# Antibody side chains against a helix and loop of a DUF1987 protein

A surface that mixes charged groups with hydrocarbon poses an awkward problem: a binder has to cover the nonpolar parts while compensating any polar group it takes out of water. This site on a DUF1987 domain-containing protein from Bacteroidota is such a surface, with aspartates beside hydrophobic side chains on a helix that runs into a loop.

The target sequence is: MEKLKIKETTKTPSVSFDPEHGLFEIRGKSIPENSSGFYGPLIQYVEKYAGNPAARTVLSVRFEFFNTSSSNRIHALFKRFERIFLADRDVLIRWYCENSDDNMRDAGRDFKAILQVPFEIVEVDEL

The starting antibody Fv is: VH: QVQLVQSGAEVKKPGASVKVSCKAFGYTLGGNIVHWVRQAPGQGLEWVGWISFNIGVTNYAQKFQGRVTMTRDTSISTAYMELSRLRSDDTAVYYCARQRESYMILDIWGQGTMVTVSS VL: DIQMTQSPSSVSASVGDRVTIACRASESISNYLNWYQQRPGKAPQLLIYAASNLHSGVPSRFSGSGSGTDFTLTINSLQPEDFATYYCQQGYSSRPTFGGGTKLEIK

Structure prediction before any mutation:
């Protein structure tokens, strides 16, 4: 399964998915005009990955900002990783937020509350 | 202490819509998921859906898909449930409840809002 | 959705009795089962969470047990204030569901 790389824009985050090593990263702003168009291919990619996942899967997410339409798509993406965990595979989601960003921390807590997959909130000085 | 206070009783005709509010007092929470649960007269508890308060993600019971909309206003710590195309069998007490942690543990409940749908 | 079946639907008992209420899930829910007490005309209140943990302020005469698909709520030495309806609820899936309830009447 080939790696997936998407460059960031002013409205969409960068994506770096490495299925061979189980390392998945999303970073930047998520205010796409078409959230389904941006996240749909990512969700499909992870669905295919779930057929033969790496021994350990880690998704690292570093959002500077995201809008409400992205929230539903981000949740759907996280649910695909959760499905891998529920199939008895080793999966971890890391949600990074800056120490001073109460809104992003609270968003991470909301996602953690509605997921069964291991979900770690990581507070840092800078994303 | 966290307390959930709901809007007052409503009487509606079939085909109308109703919007019930649920305001949180006391502790303002990140990770606060608000559930809506209804109870028809003399009947059991029926889950309607939940909304994640900070990120606005929703999940609805299949039975209510297309008729229910859950929203929130974070600036006034209030969640809303709107049910459209009301039928007489939507007559129930509608409760909001806070989820404490993962595992859907509903530790704080509002007082309930009676919604009556009659011709 | 995961179906929750409660039994009995109602029970009459005397003060001091031991009462056991059963809840069965249509598929394994691990220990993600919560119990609620609802007194007449009042909102439900959390009684037990994660199968066996008493919520703060709940008397020790209440206990819960079980895992997987079969769960029980036990009330030892029944008191007059225990007159209520009891509901189980699974928290395993993203769409929680409730049992049909058990109405407990005190003689």

Numbering is sequential along each chain. All structures and shifts in binding described here are computed predictions, and none has been checked by measurement.

## Heavy Ile55Tyr

Heavy Ile55Tyr, in CDR-H2, scores far below the starting design. The isoleucine lies against target Phe66, Ala107, Asp110 and Phe111, while its backbone hydrogen-bonds to target Ser71 and Asp110. With tyrosine there is no reliable model of the complex, so we cannot read new contacts. A long, rigid ring with a polar tip probably does not fit this largely nonpolar space. Isoleucine stays.

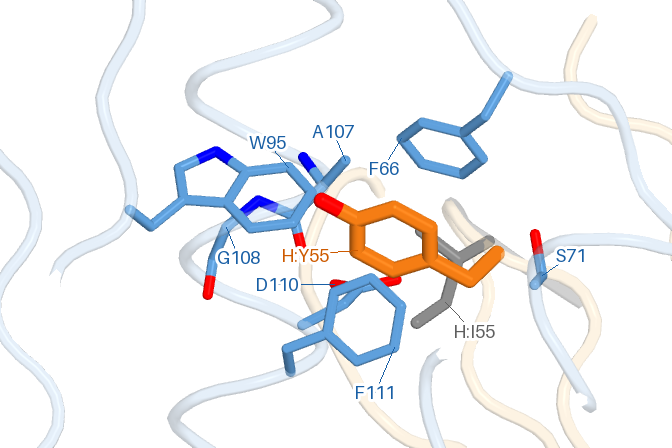
Heavy Ile55Tyr is laid onto the earlier pose near target Phe66, Ala107, Asp110 and Phe111, with the old side chain gray, the new one orange and target residues blue. These views use one predicted model apiece and draw its polar contacts as dashes; the discussion ignores those that don't recur across predictions.

## Heavy Ile33Val

Predicted binding is essentially unchanged by heavy Ile33Val in CDR-H1. Isoleucine touches target Asp110, Ala113 and Ile114, whereas valine, one carbon shorter, reaches only Ile114. A branched aliphatic group against that residue may supply most of what the position contributes. The change is not carried forward.

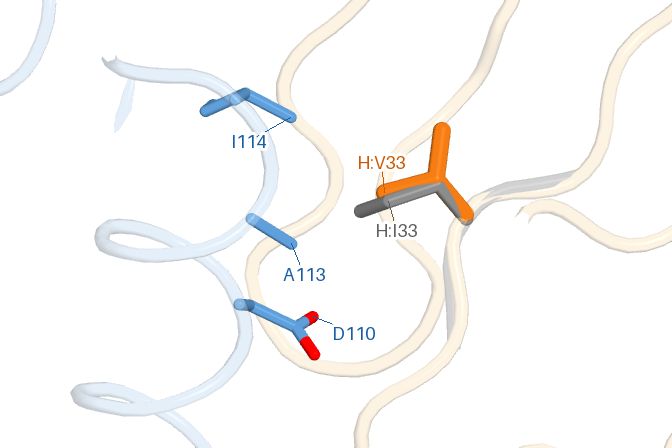
Heavy Ile33Val is shown with target Asp110, Ala113 and Ile114.

## Heavy Ser52Ala

The heavy Ser52Ala mutant is predicted to bind more tightly and becomes the running best. Both side chains rest against target Asp110 from CDR-H2, and nearby heavy Val57 loses its contact with target Ile114, so the contacts do not explain the gain. Possibly the serine hydroxyl, which makes no hydrogen bond to the target, costs more to bury than a plain methyl group.

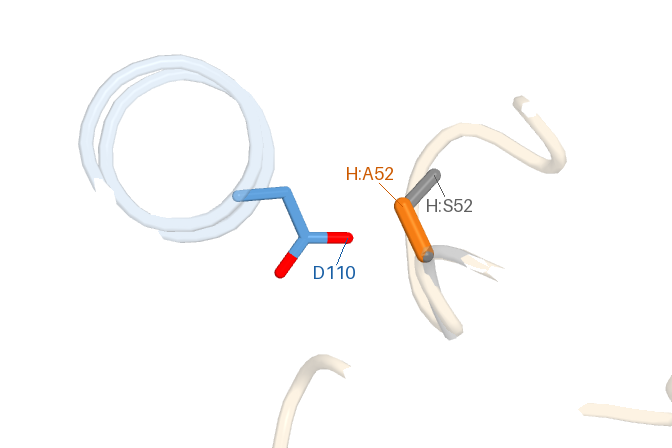
Heavy Ser52Ala is shown beside target Asp110.

## Heavy Gln99Val

With heavy Gln99Val in CDR-H3, predicted binding is greatly reduced. Glutamine hydrogen-bonds to the backbone of target Ala113, near the end of the helix. Valine is shorter, lacks the amide and makes no lasting contact. A hydrogen bond from heavy Asn54 to target Asp110 also disappears. The position appears to need both reach and a polar tip, and glutamine is kept.

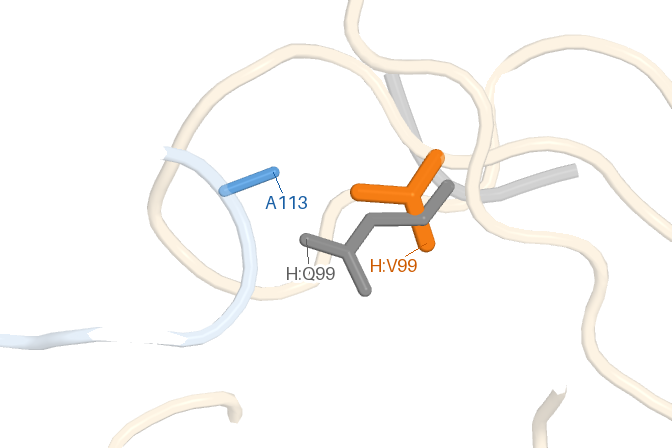
Heavy Gln99Val is drawn with target Ala113.

## Light Ser94Phe

Light Ser94Phe, in CDR-L3, scores far below the running best and is dropped. Serine only grazes target Lys79, while phenylalanine settles against target Ile114, Leu115 and Gln116. That looks attractive, but heavy Ile33 comes away from target Asp110. Since heavy Ile33Val loses the same contact harmlessly, this is at most a sign that the ring disturbs how the antibody sits.

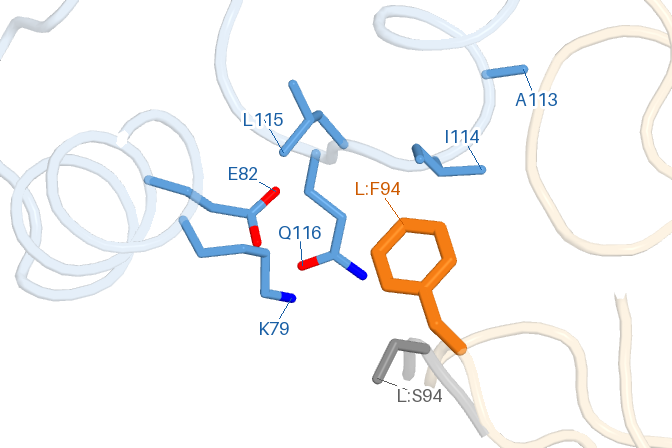
Light Ser94Phe is shown among target Lys79, Ile114, Leu115 and Gln116.

## Light Tyr32Asn

Light Tyr32Asn leaves predicted binding about where it was. The CDR-L1 tyrosine just brushes target Gln116, and asparagine has no persistent partner. Losing a whole ring with so little effect suggests a peripheral position. The running best retains tyrosine.

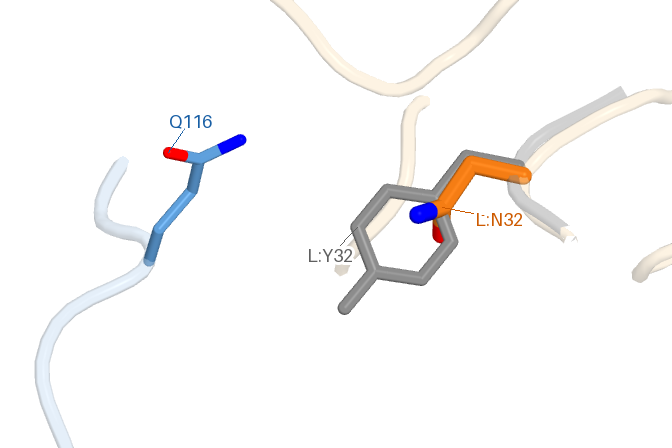
Light Tyr32Asn appears with target Gln116.

## Heavy Ile33Tyr

The heavy Ile33Tyr mutant is predicted to bind much more weakly. Isoleucine fits against target Asp110, Ala113 and Ile114, but the tyrosine version cannot be placed on the target with confidence. Given the tolerance for valine, I infer that this space accepts a slightly smaller side chain but has no room for a large ring. Isoleucine remains.

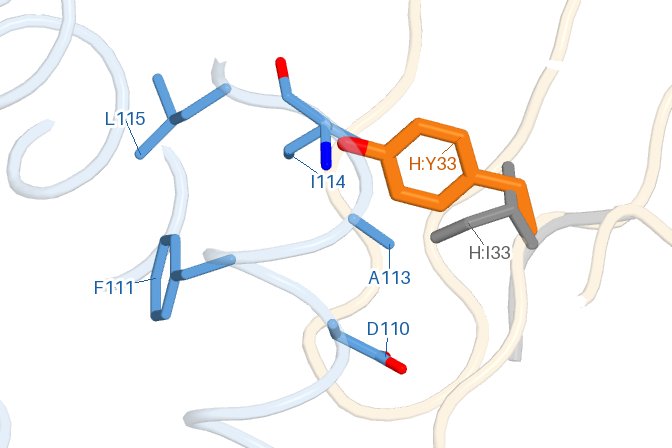
Heavy Ile33Tyr is superimposed on the earlier pose beside target Asp110, Phe111, Ala113 and Ile114.

## Heavy Ile55Arg

Heavy Ile55Arg sharply reduces predicted binding and is set aside. No dependable arrangement replaces the isoleucine's fit among target Phe66, Ala107, Asp110 and Phe111. The aspartate might seem to invite a positive charge, but the surroundings are mostly hydrocarbon. Arginine, like tyrosine, is probably too large and too polar for them.

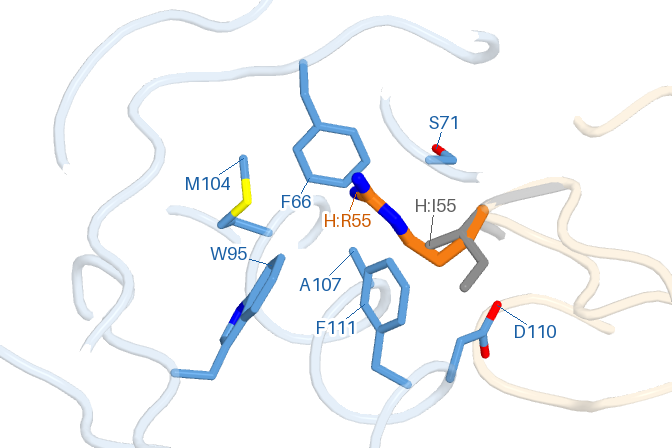
Heavy Ile55Arg is laid onto the earlier pose among target Phe66, Trp95, Met104, Ala107, Asp110 and Phe111.

## Light Ser94Glu

Light Ser94Glu scores below the running best, so serine stays. Glutamate turns the marginal contact with target Lys79 into a salt bridge, and heavy Ile33 again loses touch with target Asp110. Exposed ion pairs often yield little because both partners are already well hydrated. Phenylalanine and glutamate each add contacts yet fare worse, which suggests that a small residue suits this position.

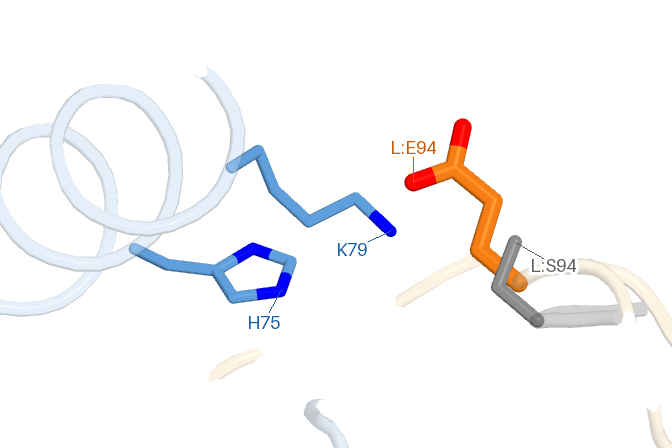
Light Ser94Glu is drawn with target His75 and Lys79.

## Heavy Ile33Asp

Predicted binding is severely reduced by heavy Ile33Asp, and the change is discarded. The mutant has no trustworthy bound structure. In the isoleucine's place, a carboxylate would face the like charge of target Asp110 and the nonpolar Ala113 and Ile114. Taken with valine and tyrosine, this points to a need for a side chain that is both compact and hydrophobic.

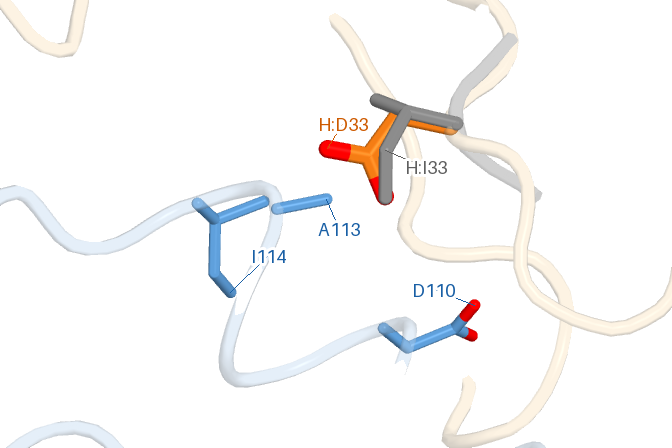
Heavy Ile33Asp is overlaid on the earlier pose with target Asp110, Ala113 and Ile114.

## Heavy Asn54Ser

Heavy Asn54Ser improves predicted binding and joins heavy Ser52Ala in the running best. The CDR-H2 asparagine leans on target Asp106 and Asp110, hydrogen-bonding to the latter through both side chain and backbone. Serine keeps only the Asp106 contact and the backbone bond, but the backbone of heavy Gly31 now also bonds to target Asp110.

The smaller residue may let the heavy loops close more neatly around the carboxylate. The asparagine's side-chain bond looks dispensable, so its loss is probably not the main trouble with heavy Gln99Val.

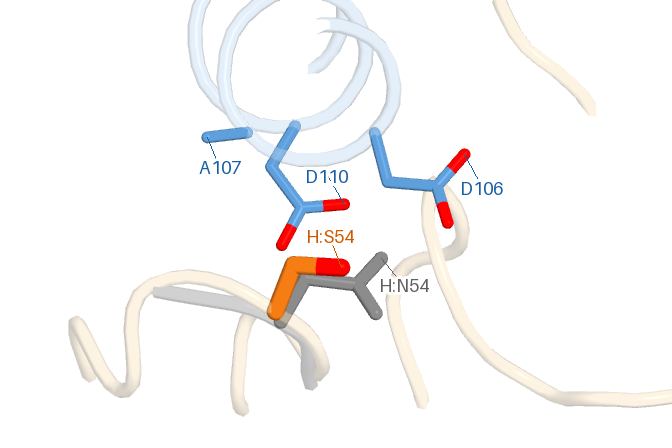
Heavy Asn54Ser is shown beside target Asp106, Ala107 and Asp110.

## Light Asn53Thr

The light Asn53Thr mutant scores about level with the running best and is not adopted. Neither residue engages the target steadily from this CDR-L2 position, so exchanging one small polar group for another presumably leaves the interface undisturbed.

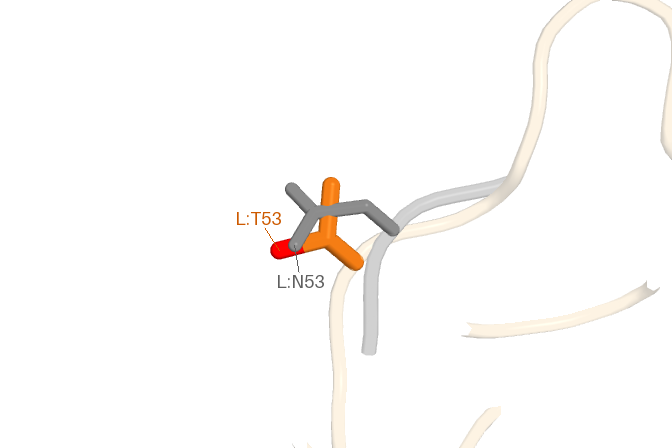
Light Asn53Thr is shown with no target residue near enough to draw.

## Heavy Ala52Lys

With heavy Ala52Lys, the antibody is predicted to bind far more weakly. Alanine sits directly against target Asp110, and although lysine offers the complementary charge, no convincing complex emerges. Its long chain probably crowds the backbone groups gathered around that aspartate. Alanine, the smallest of the residues tried here, is retained.

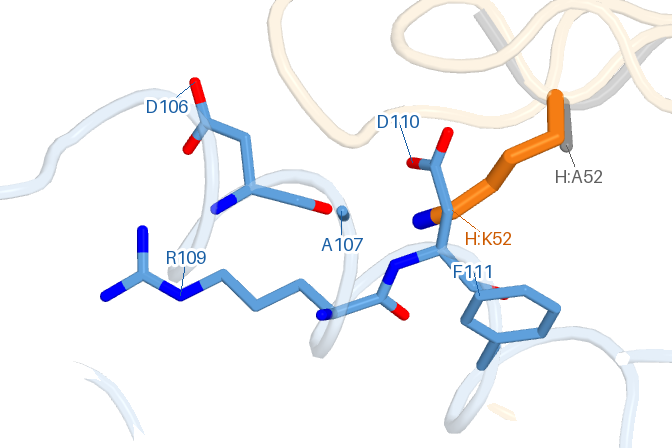
Heavy Ala52Lys is placed on the earlier pose near target Asp106, Arg109 and Asp110.

## Heavy Ser102Arg

Heavy Ser102Arg, in CDR-H3, scores above the running best and is carried forward. Serine has no stable contact with the target. Arginine lies along target Lys112, Ala113 and Gln116 and hydrogen-bonds to the backbone of target Lys112, Leu115, Gln116 and Val117.

Where a helix ends, backbone carbonyls are left without their usual helical partners. Arginine has the length to reach them and a guanidinium group that donates in several directions, which plausibly accounts for the gain.

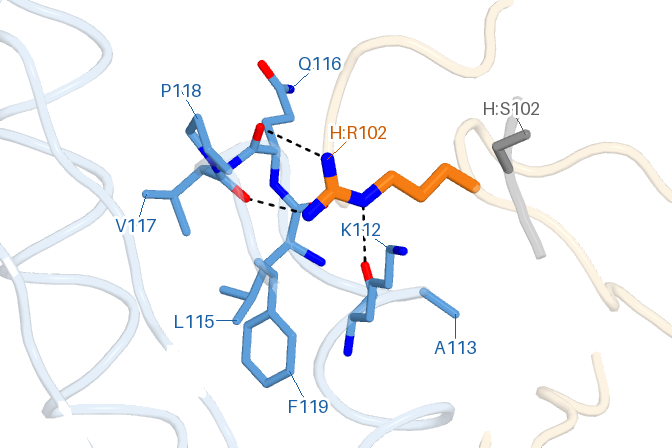
Heavy Ser102Arg is drawn with target Lys112, Ala113, Leu115, Gln116 and Val117.

## Heavy Gly30His

Predicted binding is effectively unchanged with heavy Gly30His in CDR-H1. Glycine scarcely reaches target Asp106 and Asp110. Histidine makes firmer contact with Asp106, but the backbone bond from heavy Gly31 to target Asp110 is lost. The two effects may cancel, and glycine stays.

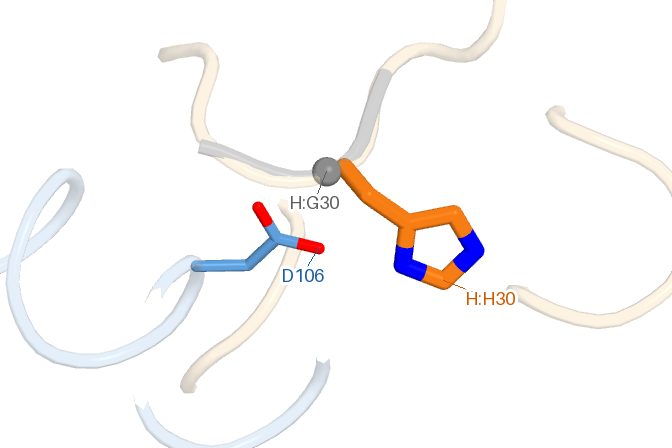
Heavy Gly30His appears beside target Asp106.

## Heavy Asn32Thr

Heavy Asn32Thr scores much the same as the running best and is not kept. Both residues hydrogen-bond to target Asp110 through the CDR-H1 backbone, which probably explains why this side-chain exchange matters so little.

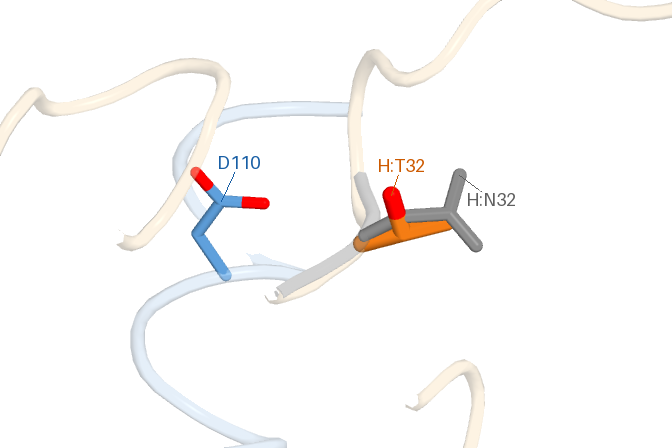
Heavy Asn32Thr is shown with target Asp110.

## Heavy Ser52Ala/Asn54Ser/Ser102Arg

The best design overall carries heavy Ser52Ala/Asn54Ser/Ser102Arg with the starting light chain. It is predicted to bind far more tightly than the start, and its interface is modelled with confidence.

Its sequence is: VH: QVQLVQSGAEVKKPGASVKVSCKAFGYTLGGNIVHWVRQAPGQGLEWVGWIAFSIGVTNYAQKFQGRVTMTRDTSISTAYMELSRLRSDDTAVYYCARQRERYMILDIWGQGTMVTVSS VL: DIQMTQSPSSVSASVGDRVTIACRASESISNYLNWYQQRPGKAPQLLIYAASNLHSGVPSRFSGSGSGTDFTLTINSLQPEDFATYYCQQGYSSRPTFGGGTKLEIK

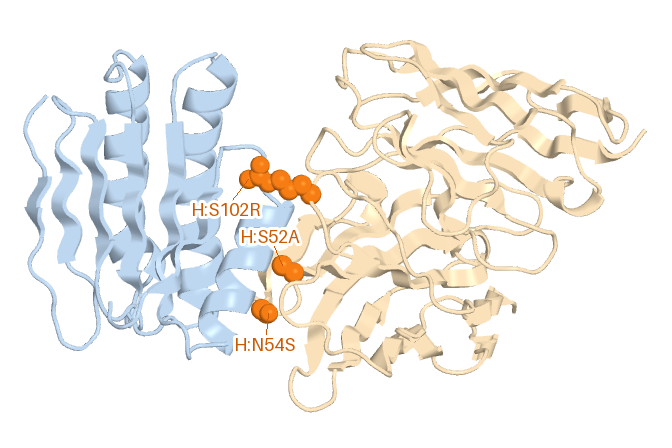
The whole final complex shows the target in pale blue and the binder in pale orange, with the side chains of heavy Ser52Ala/Asn54Ser/Ser102Arg as orange spheres.

## What this target wants from a binder

The predictions favor surrounding target Asp110 with backbone hydrogen bonds, here from heavy Gly31, Asn32, Phe53, Ser54 and Ile55. Small side chains do best at heavy 52 and 54, namely alanine and serine.

Beside that polar centre, they favor compact aliphatic residues: isoleucine at heavy 55 against target Phe66, Ala107 and Phe111, and isoleucine or valine at heavy 33 against target Ile114. Heavy Trp50 and Val57 also cover Ile114 in the final model, and the backbone of light Tyr92 bonds to target Gln116, though no mutant tests these positions.

At the end of the helix and in the following loop, the preference is for long hydrogen-bond donors that reach the target's backbone, with glutamine at heavy 99 and arginine at heavy 102.

The changes tried at heavy 30 and 32 and at light 32 and 53 make little predicted difference. What the predictions argue against is a bulky or charged residue at heavy 33, 52 or 55, a short nonpolar one at heavy 99, and a larger one at light 94, even when it offers a new hydrophobic contact or salt bridge.